# Antibody edits at the interface with a bacterial carrier domain-containing protein

The target is a bacterial carrier domain-containing protein: MNKKKFLNEIEEIIEVDAETLSGDELLEDLEDWDSLAVMGFIAMVDRQFSMTLDAEKIGQCKSVNDLCGLLGDKVSK

The starting antibody Fv, numbered sequentially along each chain, is: VH: EVQLQESGAELVRPGTSVKMSCKAAGYTFTDKAIGWVKQRPGHGLEWIGDIDPKDGEINYNEKFKGKATLTADTSSSTAYMQLSSLTSEDSALYYCARQLSGYIDAFDYWGQGTLVTVSA VL: DIVMTQSPASLSASVGETVTITCRASENIIKYLTWYQQKQGKSPQLLVYNAKNLEEGVPSRFSGSGSGTQFSLKINSLQPEDFGSYYCQHDVDDPLTFGTGTKLEIK

Backbone model:
Amino acid sequence: MNKKKFLNEIEEIIEVDAETLSGDELLEDLEDWDSLAVMGFIAMVDRQFSMTLDAEKIGQCKSVNDLCGLLGDKVSK
Amino acid sequence: EVQLQESGAELVRPGTSVKMSCKAAGYTFTDKAIGWVKQRPGHGLEWIGDIDPKDGEINYNEKFKGKATLTADTSSSTAYMQLSSLTSEDSALYYCARQLSGYIDAFDYWGQGTLVTVSA
Amino acid sequence: DIVMTQSPASLSASVGETVTITCRASENIIKYLTWYQQKQGKSPQLLVYNAKNLEEGVPSRFSGSGSGTQFSLKINSLQPEDFGSYYCQHDVDDPLTFGTGTKLEIK
């Protein structure tokens, strides 16, 4: 999946306008990145990549780019 | 009214290069990427690559790396594609097309196509 | 590369009929599928993007559906101007690839 599309999936989860995220944003600065958003992210990744992420690994991420990094080469640059 | 006007047909010899143009009108040229698509009769459509005029970012289909070179001139609102080392396999109709958005690579407006004929 | 396979390759239909064209992706492309119409001697025209979203100006008799690897374009009540070729395209990842095409002919 192209990174811009993956960022758009995250934008939909946190309900911000498309093309808002660049990846450099800190998760702590995103008001809508809460536990409900984390569950939505886990569900999205499972649905689209057939991967099971756990909330602890997601909680260790600091930036949106760190979220992309959890997917490895399944998110292209 | 959005329009993409491509340059005229080219009849060229093998081993040479050709450069075609795609002049954009009716929108802010730097707001949308321009893609290039090859069509041969009976071979369908092949994506060549795209260029974002805002920052000059280019994406190529691996099949066309070394064959195609994409450029853009923001002062003239024109995108260009150069094809090098032409062979008969490069004889085709070449479209430029505008990307719908920064995250959807659908093409909402297409040029009329530039016919390239490579003949010995 | 993701291979996009359309069926049928060609189709004959009469004005007023309803037809369905299908597109199969070799990998999961989620919702990132586009449909184009190309009339003979003309440039492609965007019909549907993101599987289901009708481009502005496209008649409501066109509709897209599907997700994952199976997608369809339905044309209700065919009009004379609907005859031509139809192509699907994915944009989930590079390279973008197009379907094999479906030629819709009047009979």

All structures and outcomes here are computed predictions, not measurements, and real binding may differ.

## CDR-L3 and the target's N-terminus

The light-chain D94Y mutant is predicted to be neutral for binding. Asp94 only grazes target Asn2, whereas the tyrosine hydrogen-bonds to target Lys4. The new bond brings no evident advantage, and the starting design remains the baseline.

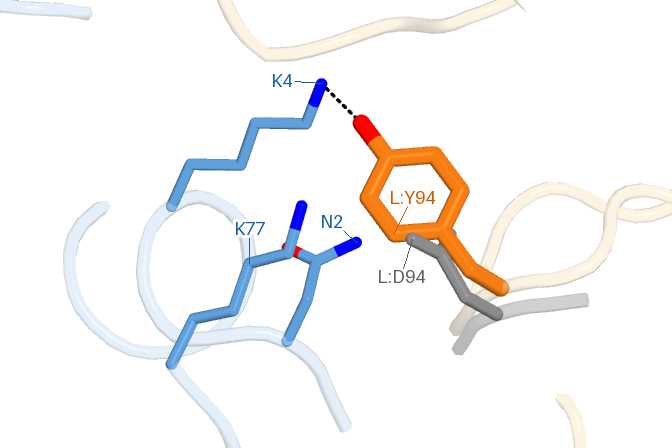
Light-chain D94Y is shown with the old side chain in gray, the new one in orange, and target Asn2, Lys4 and Lys77 in blue. These views use one predicted model apiece and draw its polar contacts as dashes; only those that persist from model to model count as bonds in the text.

## CDR-H3 and CDR-L3 beside the first helix

The predicted outcome of heavy-chain G102L is a loss of binding. Gly102, in CDR-H3, lies at the edge of contact with target Lys4 and Glu19, and with leucine there the complex cannot be placed reliably. The loop may need glycine's small size or backbone freedom, so the baseline keeps it.

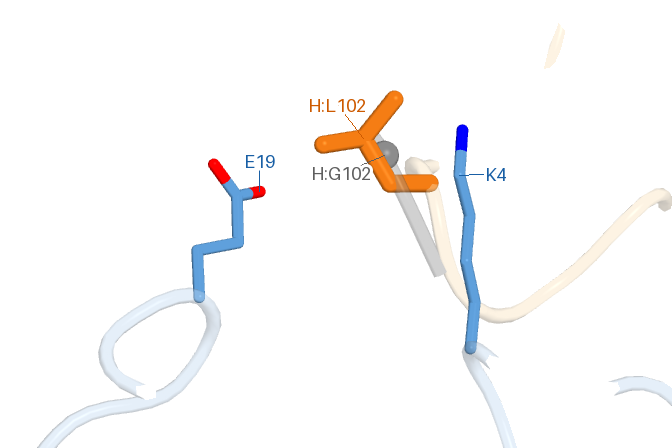
Heavy-chain G102L is shown with target Lys4 and Glu19.

For the heavy-chain Y103L mutant, computed binding falls below the baseline. Tyr103 rests against target Lys4, Asn8, Ala18 and Glu19, spanning the first helix and the following loop, while its backbone hydrogen-bonds to target Lys5. The mutant has no dependable binding geometry and is dropped. Leucine, shorter and wholly nonpolar, probably suits this largely polar site less well.

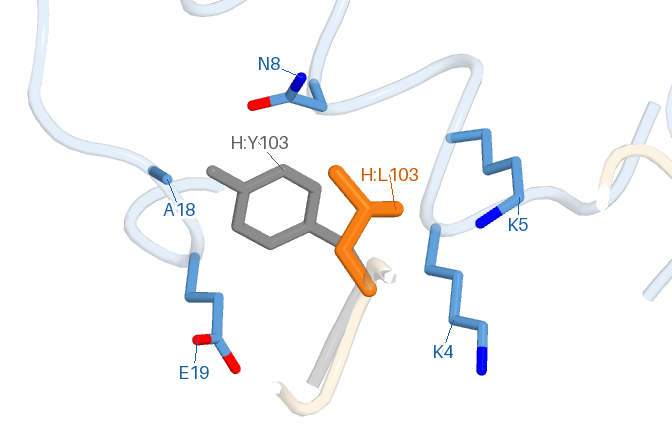
Heavy-chain Y103L is laid onto the earlier design's pose beside target Lys4, Lys5, Asn8, Ala18 and Glu19.

Light-chain D94W is modelled as neutral for binding. Tryptophan lies against target Asn2, which the aspartate hardly reaches. As with tyrosine, the added aromatic surface makes no clear difference, and Asp94 stays.

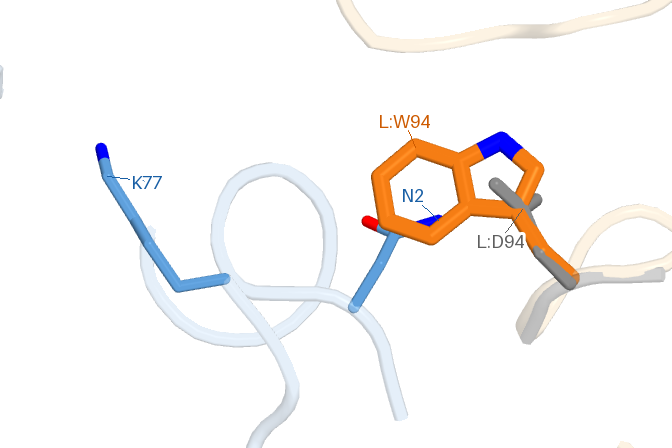
Light-chain D94W is shown with target Asn2 and Lys77.

## CDR-H3 and CDR-L1 across the helical face

The expected outcome of heavy-chain Y103R + light-chain I30G is a large gain in binding. Arg103 keeps the tyrosine's packing against target Lys4, Asn8 and Glu19 and its backbone bond to target Lys5, while trading target Ala18 for Leu7. It adds a salt bridge to target Glu11 and a hydrogen bond to the backbone of target Leu21. Arginine seems suited here because its aliphatic stem can pack while its charged tip reaches acceptor oxygens.

In CDR-L1, Gly30 gives up most of the contact that Ile30 makes with target Gln48, and in CDR-L3 Val92 gains packing against target Met1. The contacts point toward the arginine, but this mutant alone cannot divide the credit. Both edits enter the baseline.

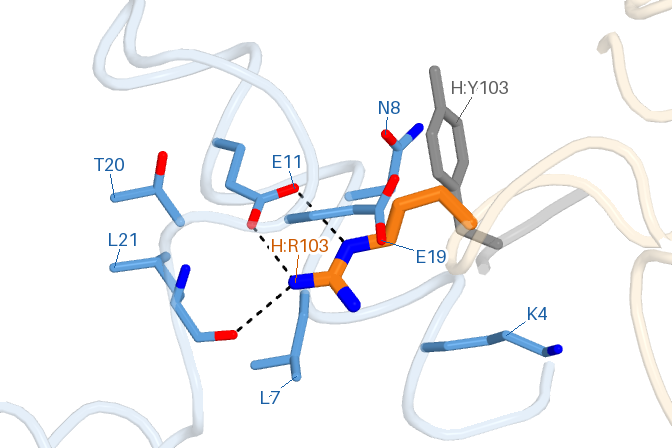
Heavy-chain Y103R is shown with target Lys4, Leu7, Asn8, Glu11, Glu19, Thr20 and Leu21.

For heavy-chain R103T, the predicted result is a loss of binding relative to the new baseline. Threonine retains the backbone bond to target Lys5 and contact with target Glu19. It appears too short for the rest, including the links to target Glu11 and Leu21, and arginine is kept.

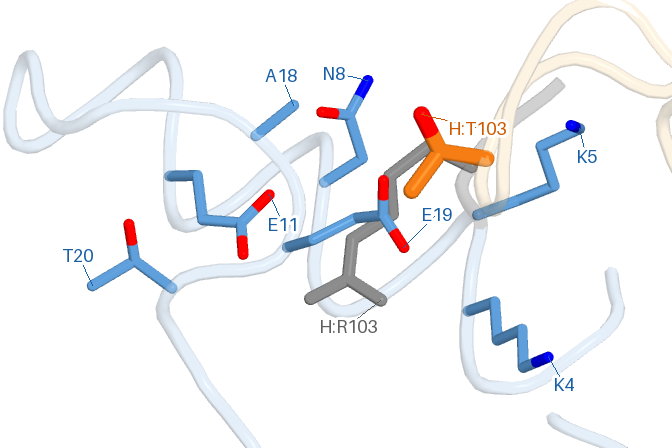
Heavy-chain R103T is shown with target Lys4, Lys5, Asn8, Glu11, Ala18, Glu19 and Thr20.

Heavy-chain G102V + light-chain Y32S is predicted to be strongly destabilizing for binding. In the baseline, the Gly102 backbone hydrogen-bonds to target Glu19, while Tyr32 of CDR-L1 lies against target Lys5 and hydrogen-bonds to target Asn8 and Glu9. The mutant settles into no reliable arrangement. Branched valine may strain CDR-H3, and serine lacks tyrosine's ring and reach, but the two effects cannot be separated. Neither edit is carried forward.

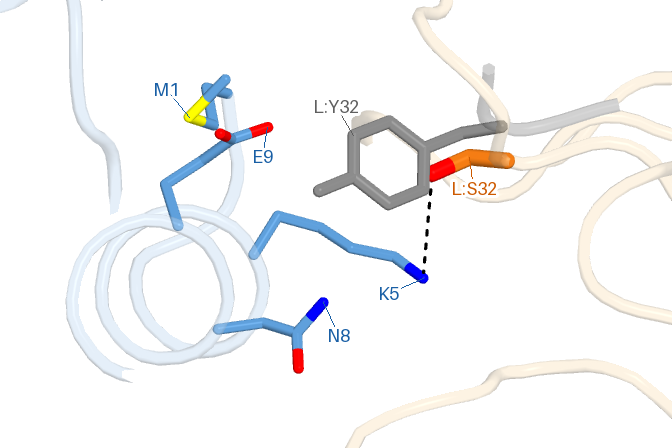
Light-chain Y32S is shown with target Met1, Lys5, Asn8 and Glu9.

## CDR-L3 between the target's termini

The computed outcome of light-chain D94Q is no real change in binding. Asp94 skims target Asn2, and glutamine finds no lasting partner. Light-chain Asp93 gains packing against target Asn2, while light-chain Asp91 loses its backbone bond to target Lys5. The baseline is unchanged.

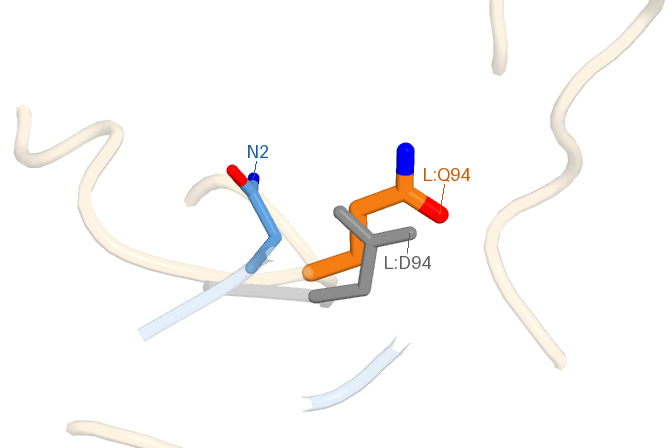
Light-chain D94Q is shown with target Asn2.

For light-chain D93N, modelled binding shows a gain over the baseline. Asp93 packs against target Met1 and hydrogen-bonds to its backbone and to target Ser76, whereas asparagine only brushes target Met1 and Asn2. Light-chain Asp91 loses its backbone bond to target Lys5, but light-chain Asp94 gains a hydrogen bond to target Asn2. The edited residue's own contacts do not explain the gain, though removing an adjacent negative charge may let Asp94 sit more favorably. This mutant becomes the baseline.

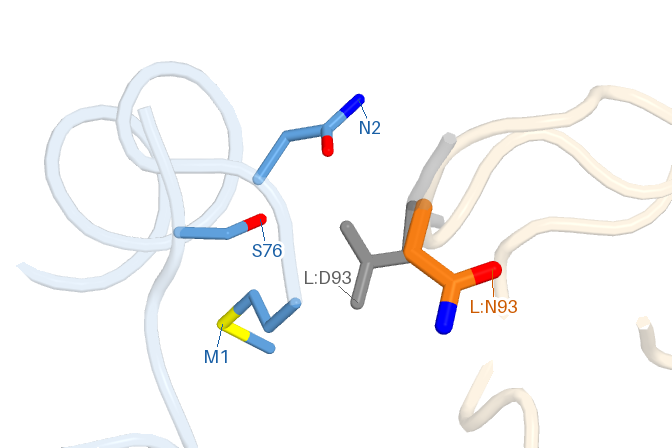
Light-chain D93N is shown with target Met1, Asn2 and Ser76.

On this baseline, light-chain D94Y is predicted to be strongly destabilizing for binding. Asp94 now has a hydrogen bond to target Asn2 and a salt bridge to target Lys77, and tyrosine offers no persistent contact in their place. The antibody shifts on the target. Heavy-chain Gly102 loses its bond to target Glu19, and heavy-chain Arg103 loses its packing against target Lys4 and its backbone bond to target Lys5.

New hydrogen bonds to target Lys5 from heavy-chain Ile104 and light-chain Tyr32 do not compensate, and Asp94 stays. An edit that is neutral in the starting design is thus costly here, probably because the aspartate has acquired partners.

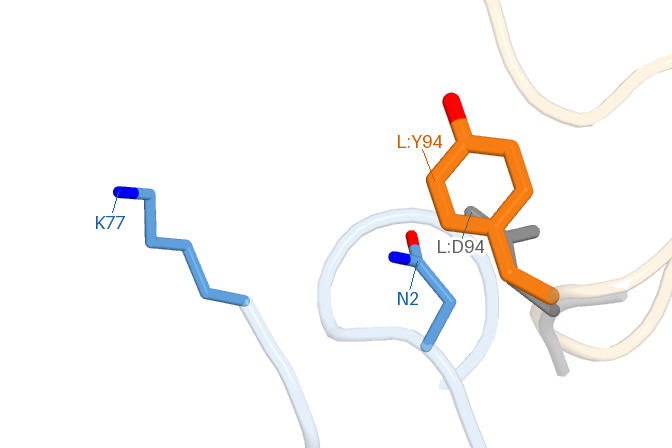
Light-chain D94Y is shown with target Asn2 and Lys77.

## CDR-H3 along the first helix

The expected outcome of heavy-chain I104V is essentially unchanged binding. Both side chains make only glancing contact with target Lys5, so the lost carbon probably matters little. The baseline retains isoleucine.

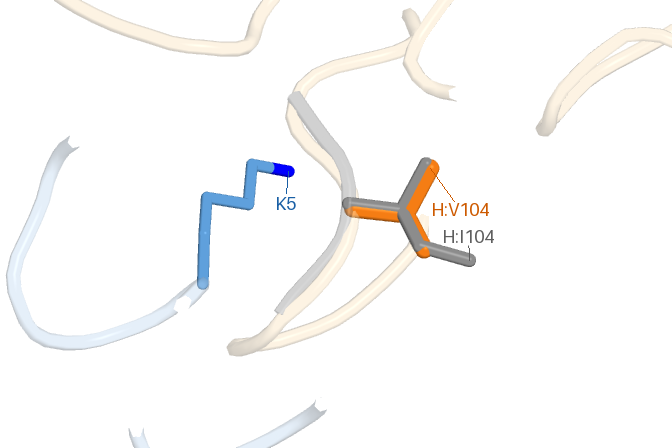
Heavy-chain I104V is shown with target Lys5.

For heavy-chain D105E, predicted binding is on a par with the baseline. The longer glutamate keeps the salt bridge to target Lys4, adds another to target Lys5 and hydrogen-bonds to target Asn2. Light-chain Asn28, Tyr32 and Asp91 gain hydrogen bonds to target Gln48, Asn8 and Lys5, respectively, while light-chain Asp94 loses its bond to target Asn2. The costs of desolvation and of ordering a longer side chain may offset the extra contacts. The edit is not kept.

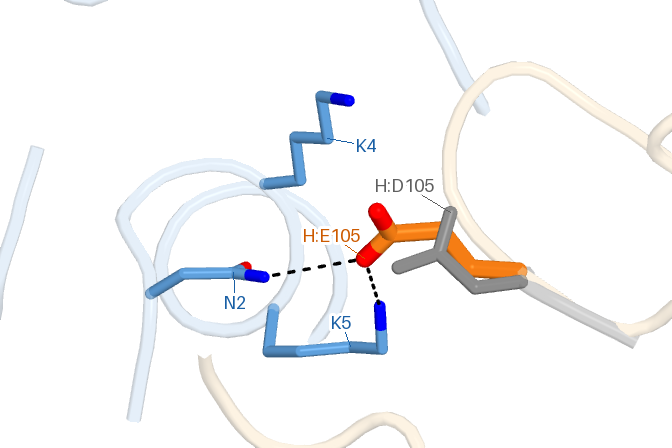
Heavy-chain D105E is shown with target Asn2, Lys4 and Lys5.

The reversion heavy-chain R103Y is modelled as strongly destabilizing for binding. Tyrosine packs against target Asn8, Ala18 and Glu19 and keeps the backbone bond to target Lys5, but the contacts with target Lys4, Leu7, Glu11 and Leu21 disappear. Light-chain Asn28 also loses its bond to the backbone of target Arg47, while heavy-chain Asp105 and light-chain Asp91 gain links to target Lys5. Because light-chain Gly30 is still present, this mutant isolates the value of Arg103, which stays in the baseline.

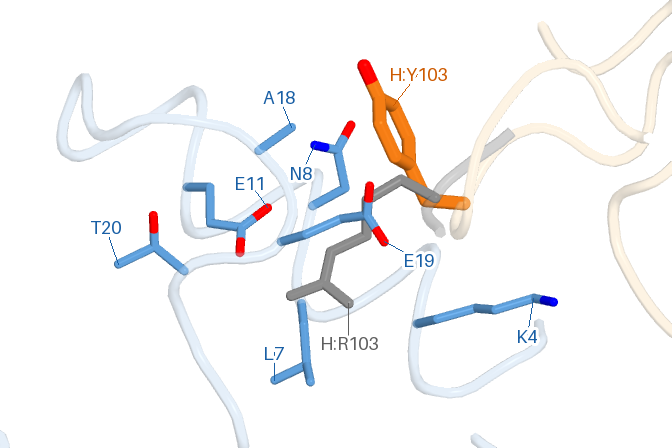
Heavy-chain R103Y is shown with target Lys4, Leu7, Asn8, Glu11, Ala18, Glu19 and Thr20.

The predicted outcome of heavy-chain R103K is a large loss of binding. Lysine preserves the charge but yields no trustworthy pose, so its contacts cannot be read. Charge alone appears insufficient, and engaging target Glu11 and the Leu21 backbone together may require arginine's longer reach and flat guanidinium group. The baseline stands.

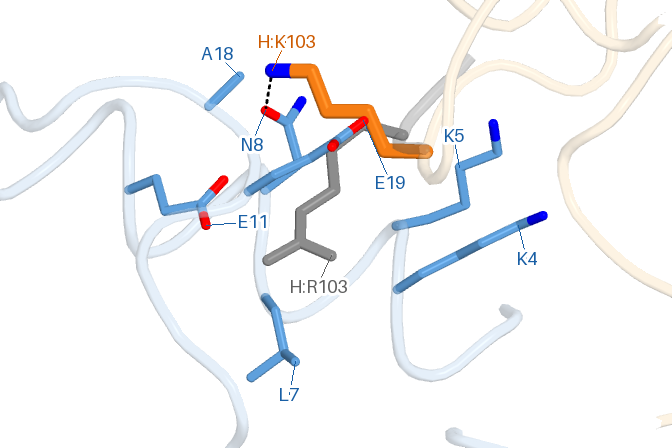
Heavy-chain R103K is shown with target Lys4, Lys5, Leu7, Asn8, Glu11, Ala18 and Glu19.

## CDR-L3 at target Met1

For light-chain V92I, computed binding improves on the baseline. Valine and isoleucine both lie against target Met1 and form a backbone-to-backbone hydrogen bond with target Asn2. Elsewhere, the backbone of light-chain Asn28 gains a bond to target Gln48. The larger side chain may fit the methionine more closely, although the unchanged local contacts do not establish this. The edit is kept.

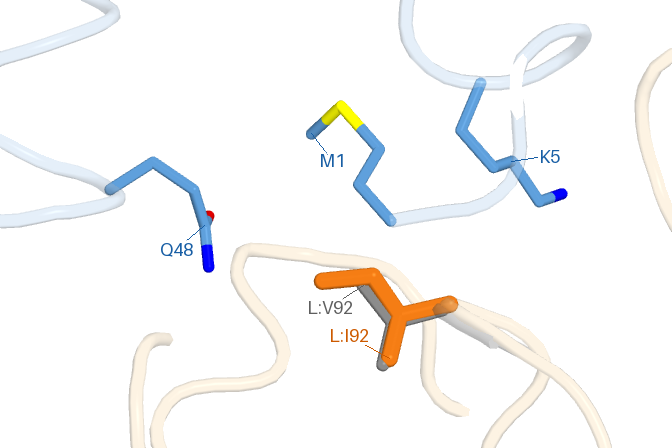
Light-chain V92I is shown with target Met1, Lys5 and Gln48.

## The whole interface

The best design carries heavy-chain Y103R and light-chain I30G + V92I + D93N. It is predicted to bind far better than the starting design, and its interface is modelled with confidence.

Its sequence is: VH: EVQLQESGAELVRPGTSVKMSCKAAGYTFTDKAIGWVKQRPGHGLEWIGDIDPKDGEINYNEKFKGKATLTADTSSSTAYMQLSSLTSEDSALYYCARQLSGRIDAFDYWGQGTLVTVSA VL: DIVMTQSPASLSASVGETVTITCRASENIGKYLTWYQQKQGKSPQLLVYNAKNLEEGVPSRFSGSGSGTQFSLKINSLQPEDFGSYYCQHDINDPLTFGTGTKLEIK

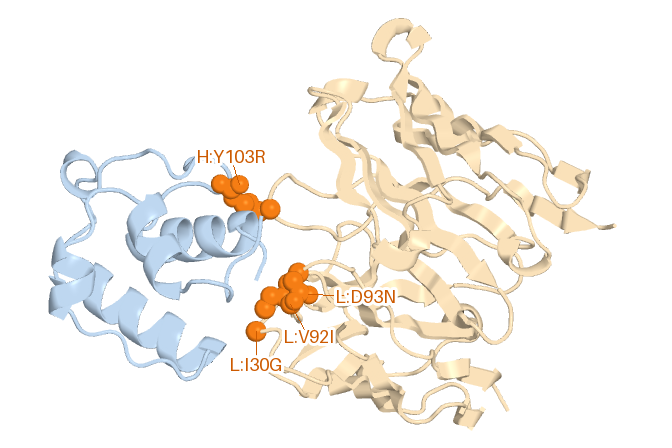
The final complex is shown with the target in pale blue, the antibody in pale orange, and the side chains that differ from the start as orange spheres.

The predictions most clearly favor arginine at heavy-chain 103, where it packs between the target's first helix and the following loop and reaches target Glu11 and Leu21. Beside it, they favor glycine at heavy-chain 102, accept isoleucine or valine at 104, and accept either acidic residue at 105, facing target Lys4.

At the target's termini, they favor light-chain Ile92 and neutral Asn93 against target Met1, with light-chain Asp94 engaging target Asn2 and Lys77. Light-chain Tyr32 and Asp91 contact target Lys5, and light-chain Lys31 pairs with target Glu12, though no mutant isolates these residues or light-chain Gly30.

The predictions disfavor tyrosine, leucine, threonine and even lysine at heavy-chain 103, bulk at heavy-chain 102, and tyrosine at light-chain 94 once the aspartate there has polar partners.